# Nanobody variants against the S1-like domain of wheat eIF1A

The starting design was a 122-residue nanobody with no reliably modelled position on its target, the S1-like domain of eukaryotic translation initiation factor 1A from *Triticum aestivum*. All structures and binding effects were computed, not measured.

Target sequence: DKRELVFKEDGQEYAQVTRMLGNGRCEAICVDGTKRLCHIRGKMHKKVWIAAGDIVLVGLRDYQDDKADVILKYM

Starting binder: QWQLVESGGGLVQAGGSLRLSCTASGFISSISIMGWYRQTAGNEREWVAFIVGGSLTDYADSVKGRFTISRDNAKNTVYLQMNSLKPEDTAVYYCATQLFFGGGGRSGPVYWGQGTPVTVSS

Backbone model:
């Protein structure tokens, strides 16, 4: 039950999950056009089910532009 | 200067429908996120629906199945079609957008409309 939309901050991007890869990983296409391998941290992995088609907010990495970390799932 | 103008609010009986419009004065970026929020007196503003890019949409559980967000890029307008309205939907409805102005990871400013009141009578 979400009551507010979280807008992205610097270093973050909106993305749609394109496929699940297993082992806490998914592939997503970010709104900037870049396809990234996204890591789902264990705390989130226990509480939130993520599937292809879902919209997520990801944190970008400084030196691995093809990778990101899932911050939250929009419901 | 970016401005967002909402319209389409009013008084409607329960079970009725309204279509809200949110028109931007500038070019809507193909990478923008746009959303609708609502606020009742004495409460915090709550999100209702959003659209990311051209077609990626989601809704709050309380309106899912009844409200539809859509976008017309030629008119720089986002719509919220509200069907099967309930008294609980009474609120001032606001649209908001965040513009994407740069390469990956840069955030833009968030713009809000002035709000359009909706009253649903029983």
């Amino acid at each position: 039950d979400k009551r507010e939309l979280v807008f992205k901050e610097d270093g973050q991007e909106y993305a749609q999950v394109t496929r699940m890869l297993g082992n806490g990983r998914c592939e997503a296409i970010c709104v900037d056009g870049t396809k990234r391998l996204c890591h789902i941290r264990g705390k989130m992995h226990k509480k939130v089910w993520i599937a292809a088609g879902d919209i997520v907010l990801v944190g970008l990495r400084d030196y691995q532009d093809d990778k990101a970390d899932v911050i939250l799932k929009y419901m | 200067q970016w401005q967002l103008v909402e319209s389409g609010g009013g008084l409607v009986q329960a079970g009725g429908s309204l279509r809200l419009s949110c028109t931007a004065s500038g070019f809507i970026s193909s990478i923008s996120i746009m959303g609708w929020y609502r606020q009742t007196a004495g409460n915090e503003r709550e999100w209702v629906a959003f659209i990311v890019g051209g077609s990626l949409t989601d809704y709050a559980d309380s309106v899912k199945g009844r409200f539809t967000i859509s976008r017309d890029n030629a008119k720089n307008t986002v719509y919220l079609q509200m069907n099967s309205l309930k008294p609980e939907d009474t609120a001032v409805y606001y649209c908001a957008t965040q513009l994407f102005f740069g390469g990956g990871g840069r955030s833009g400013p968030v713009y809000w409309g002035q709000g359009t009141p909706v009253t649903v009578s029983s």

Numbering ran sequentially along each chain, not by an antibody scheme. Each design was compared with its parent, the best design up to that point.

## 1. I33A

Carrying I33A, the binder was predicted to attach about as firmly as the parent. Shortening this CDR1 side chain to a methyl group left the placement uncertain, and the edit was not kept.

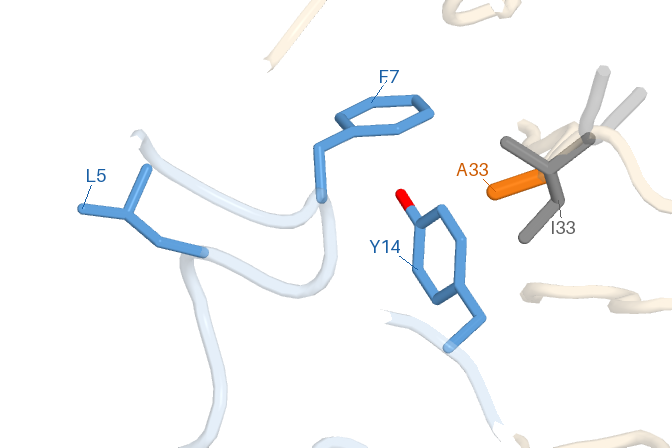
I33A is shown with the old side chain in gray, the new in orange, and target Leu5, Phe7 and Tyr14 in blue. Each close-up shows one of several predicted models, with close polar atoms joined by dashes; the discussion ignores those that don't recur across predictions.

## 2. L56Y+V110Y

L56Y+V110Y was predicted to lower affinity and was dropped. Tyrosines replaced smaller aliphatic residues in CDR2 and CDR3. Their bulk may have been unwelcome, but no dependable contacts were available to confirm this.

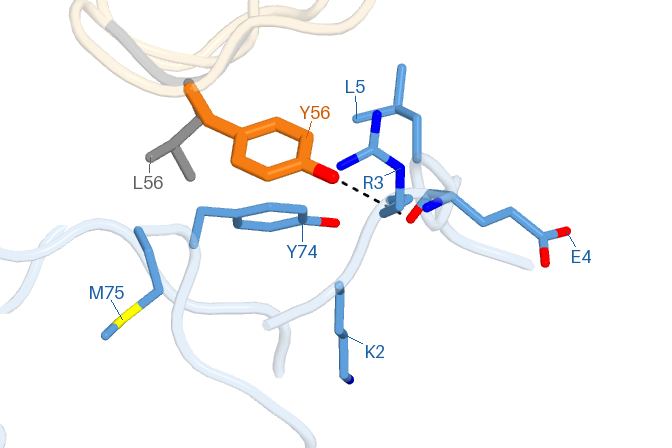
L56Y is shown with target Lys2 to Leu5, Tyr74 and Met75, the old binder superimposed on the new pose.

## 3. Q98L+R106G

With Q98L+R106G present, the binder's modelled hold loosened, so the parent stayed. CDR3 lost a hydrogen-bonding amide and a positive charge, but the unresolved interface did not reveal which mattered.

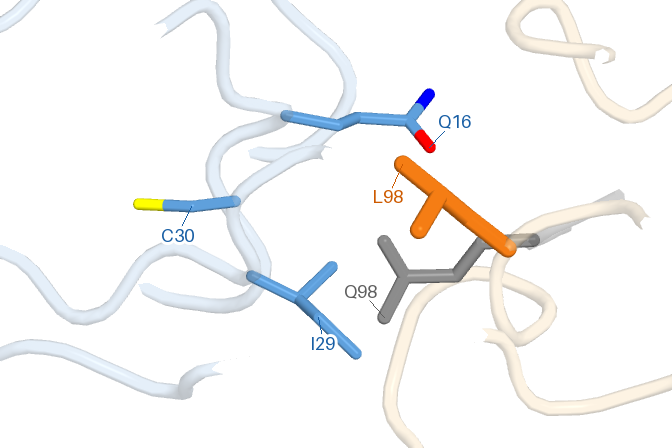
Q98L is shown with target Gln16, Ile29 and Cys30, the old binder superimposed on the new pose.

## 4. I31D+L56I+R106G

The sequence containing I31D+L56I+R106G was computed to bind slightly more loosely and was set aside. It added an acid to CDR1, altered side-chain branching in CDR2 and removed an arginine from CDR3. No trustworthy contacts explained the small decline.

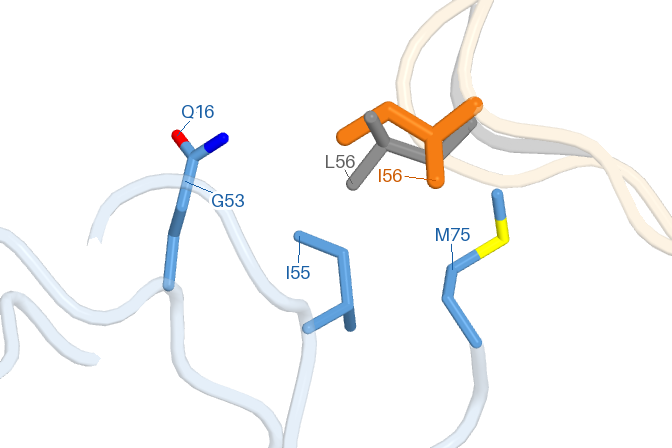
L56I is shown with target Gln16, Gly53, Ile55 and Met75, the old binder superimposed on the new pose.

## 5. Y59H

With Y59H, the binder was expected to bind much as before. Exchanging one polar aromatic ring for another in CDR2 did not settle its orientation, and the starting design remained the parent.

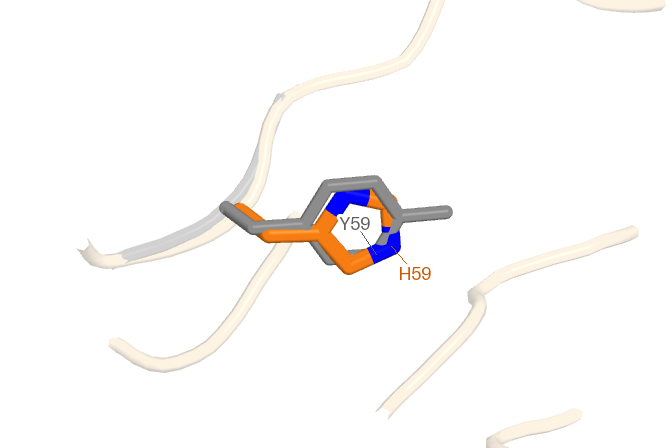
Y59H is shown with no target residue near enough to draw.

## 6. L56Q+S107K

Applied to this binder, L56Q+S107K was predicted to impair binding and was discarded. CDR2 became more polar and CDR3 more positive, but the placement was too uncertain to suggest a cause.

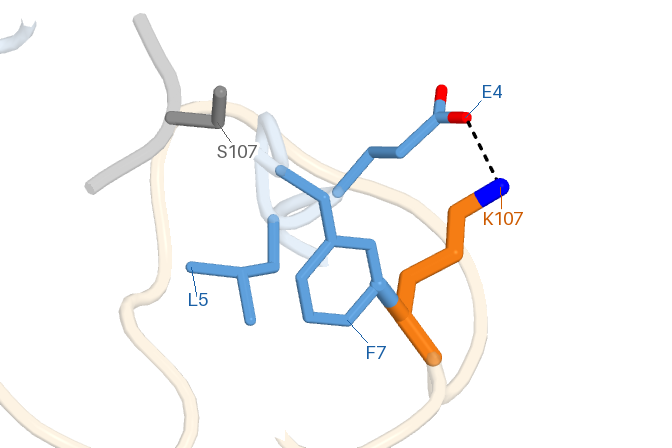
S107K is shown with target Glu4, Leu5 and Phe7, the old binder superimposed on the new pose.

## 7. I33M+F100R

Carrying I33M+F100R, the binder was predicted to attach more firmly and became the parent. It now had a well-defined pose, in which Met33 of CDR1 lay against target Leu5, Phe7, Tyr14 and Tyr74. Methionine's flexible, nonpolar chain plausibly suited this largely aromatic patch. Arg100 of CDR3 only grazed target Val31, although this comparison alone could not separate the edits.

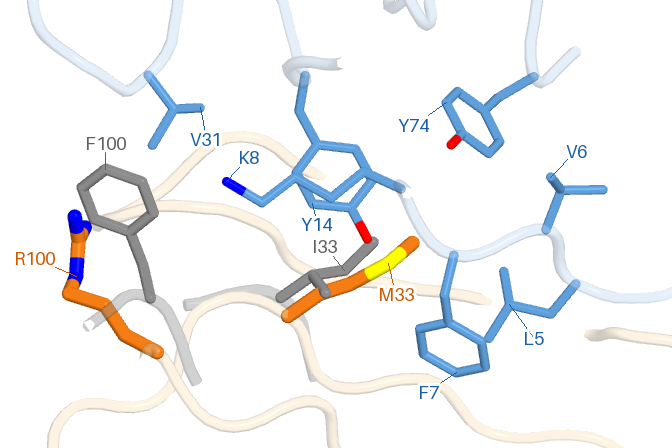
I33M+F100R is shown with target Leu5, Phe7, Tyr14, Val31 and Tyr74.

## 8. M33I

The reversion M33I was predicted to lower affinity, so Met33 stayed. Without the methionine against target Leu5, Phe7, Tyr14 and Tyr74, the pose became uncertain again. Because binder Arg100 was still present, this isolated a contribution from Met33 in this background.

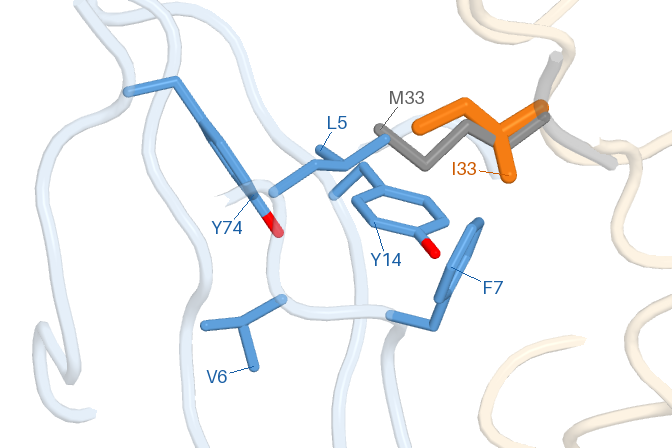
M33I is shown with target Leu5, Val6, Phe7, Tyr14 and Tyr74.

## 9. I31M+G105R

With I31M+G105R present, the predicted hold was about unchanged, and the parent was retained. In CDR1, Met31 reached target Val31 and Asp32, whereas Ile31 had made no consistent contact. In CDR3, Arg105 kept glycine's backbone hydrogen bond with target Gly11 and added salt bridges to target Asp62 and Asp65, but approached the target's like-charged Arg36.

Among other changes, binder Gln98 lost its hydrogen bond to target Tyr14, and binder Arg106 its bond to target Lys8. Gains and losses may have cancelled.

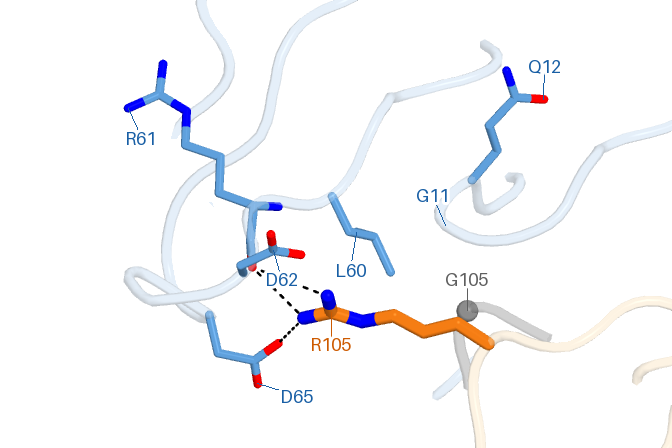
G105R is shown with target Gly11, Leu60, Arg61, Asp62 and Asp65.

## 10. Y59L+G104K

The sequence containing Y59L+G104K was computed to bind more tightly, and both edits were carried forward. Gly104 of CDR3 had only brushed target Glu13 and Asp32. Lys104 formed a salt bridge with Asp65 in a target loop, despite lying near target Arg36, and binder Arg106 gained another with target Asp10.

In CDR2, Leu59 made only marginal contact with target Met75, as tyrosine had. Charge pairing was therefore the likelier explanation, though neither edit was tested alone.

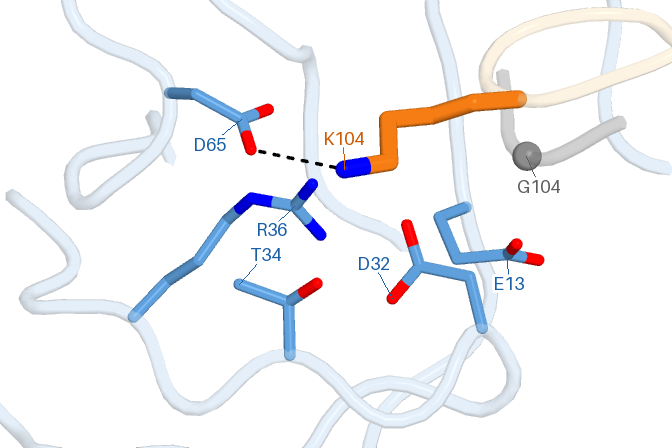
G104K is shown with target Glu13, Asp32, Arg36 and Asp65.

## 11. I31M+V52I+D58L

With I31M+V52I+D58L, the binder was expected to bind more readily and became the parent. Met31 again reached target Val31 and Asp32, unlike Ile31. In CDR2, Ile52 kept valine's contacts with target Tyr14 and Val31 but lost that with target Ile55. Binder Asp58 had rested against the same Ile55, and Leu58 extended this contact to target Leu5 and Tyr74.

Replacing a carboxylate with a hydrocarbon on a nonpolar surface may have helped, but the gain belonged to the three edits together. The pose also shifted: framework Glu44 formed a salt bridge with target Arg3, while framework Trp47 gained a hydrogen bond to the backbone of target Lys2 and left target Met75.

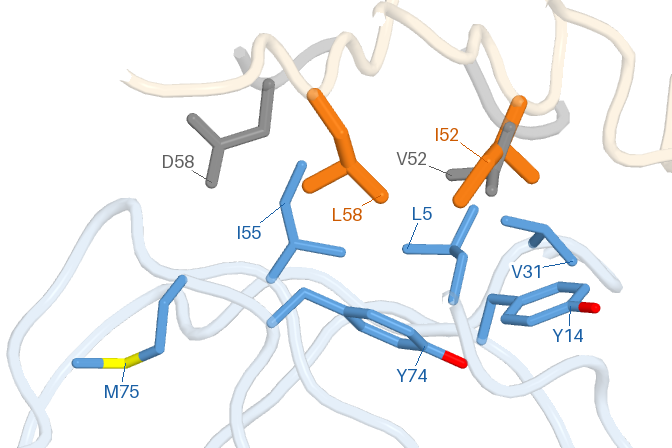
V52I+D58L is shown with target Leu5, Tyr14, Val31, Ile55 and Tyr74.

## 12. I52Y+Q98L+R100W

Applied to this parent, I52Y+Q98L+R100W was predicted to be highly detrimental to binding and was rejected. The binder could no longer be placed reliably.

In the parent, Ile52 had packed against target Tyr14 and Val31, and Arg100 had formed a salt bridge with target Glu13. Binder Gln98 had touched target Phe7 and hydrogen-bonded to the target's Tyr14 and Lys8 backbone. Leucine could not supply those hydrogen bonds, nor tryptophan the charge, and the larger rings may have crowded the interface. The share of each edit remained unknown.

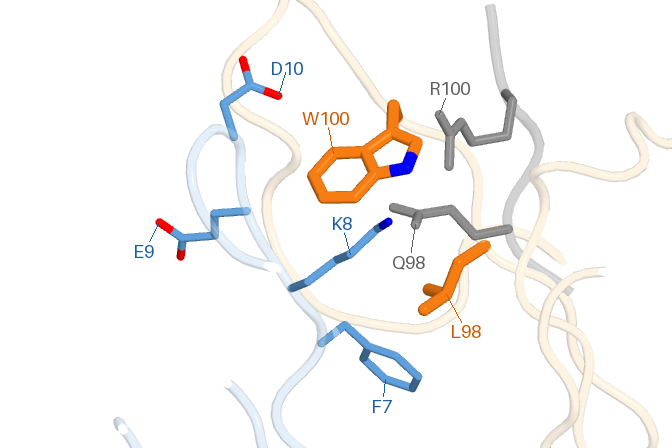
Q98L+R100W is shown with target Phe7 to Asp10, the old binder superimposed on the new pose.

## 13. M33I

Carrying M33I, the binder was this time predicted to attach more firmly, and the edit was kept. Ile33 retained methionine's contacts with target Phe7 and Tyr14 but not Leu5, and binder Arg100 stopped packing against target Lys8.

These losses did not explain the gain. One possibility was that binder Leu58, absent in design 8, had taken over packing on target Leu5 and Tyr74, letting the shifted pose favor a shorter, less flexible side chain.

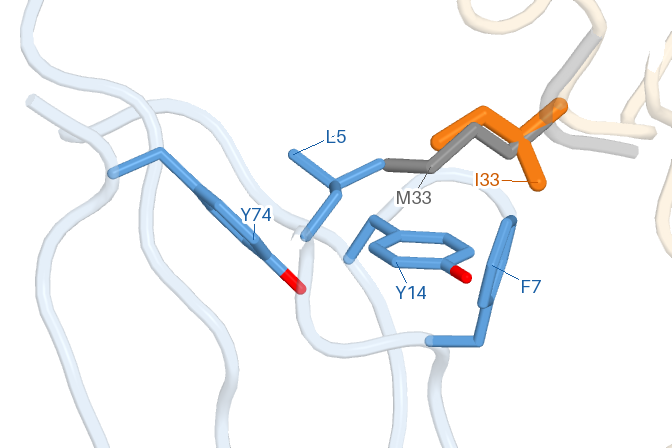
M33I is shown with target Leu5, Phe7, Tyr14 and Tyr74.

## 14. I33M+G105R

With I33M+G105R present, the modelled hold loosened, and neither edit was kept. Met33 added target Leu5 and Tyr74 to isoleucine's contacts. Binder Arg105 preserved the backbone bond with target Gly11 and paired with target Asp65, but lost glycine's bond to target Lys8.

In the framework, Tyr37 lost its contacts with target Glu4 and Phe7, and Trp47 its backbone bond with target Arg3. These losses may have outweighed the additions. The decline agreed with the preference for Ile33 in design 13, so it could not be assigned to Arg105.

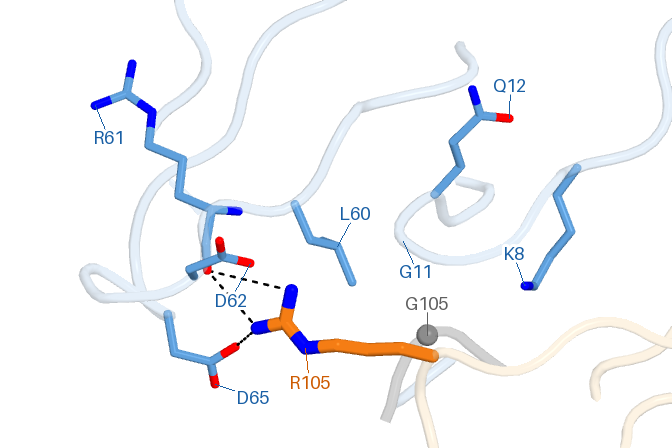
G105R is shown with target Lys8, Gly11, Leu60, Arg61 and Asp65.

## What the predictions favored

Design 13 was the best overall. It carried I31M+V52I+D58L+Y59L+F100R+G104K relative to the start, had a confidently modelled interface, and ranked far higher in predicted binding.

Final binder: QWQLVESGGGLVQAGGSLRLSCTASGFISSMSIMGWYRQTAGNEREWVAFIIGGSLTLLADSVKGRFTISRDNAKNTVYLQMNSLKPEDTAVYYCATQLRFGGKGRSGPVYWGQGTPVTVSS

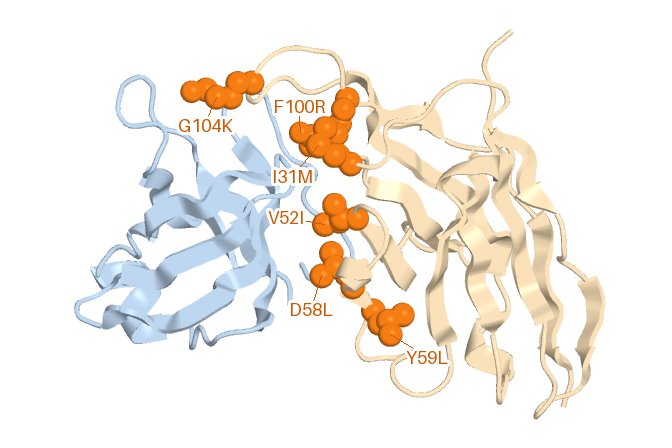
The final complex is shown with the target in pale blue, the binder in pale orange, and side chains differing from the start as orange spheres.

The predictions favored nonpolar cover for the target surface around Phe7 and Tyr14. Binder Ile33 met both rings, with Tyr37, Phe50 and Val110 also on the first and Ile52 on the second. Binder Met31 covered target Val31, Leu58 covered target Ile55 and Tyr74, and framework Trp47 lay along the target's N-terminal segment.

Around this core, the preferred CDR3 was polar. It offered an amide at position 98 for hydrogen bonding, positive side chains at 100 and 104 for target Glu13 and Asp65, and backbone hydrogen bonds from 105 to 107 to the target's Lys8 to Gly11 loop.

The models argued against combining bulky aromatics at binder positions 52 and 100 with loss of the Gln98 amide, and neither design with Arg105 improved on its parent despite new salt bridges. At binder position 33, the preferred hydrophobic residue depended on the background: methionine in the earlier interface and isoleucine in the final one.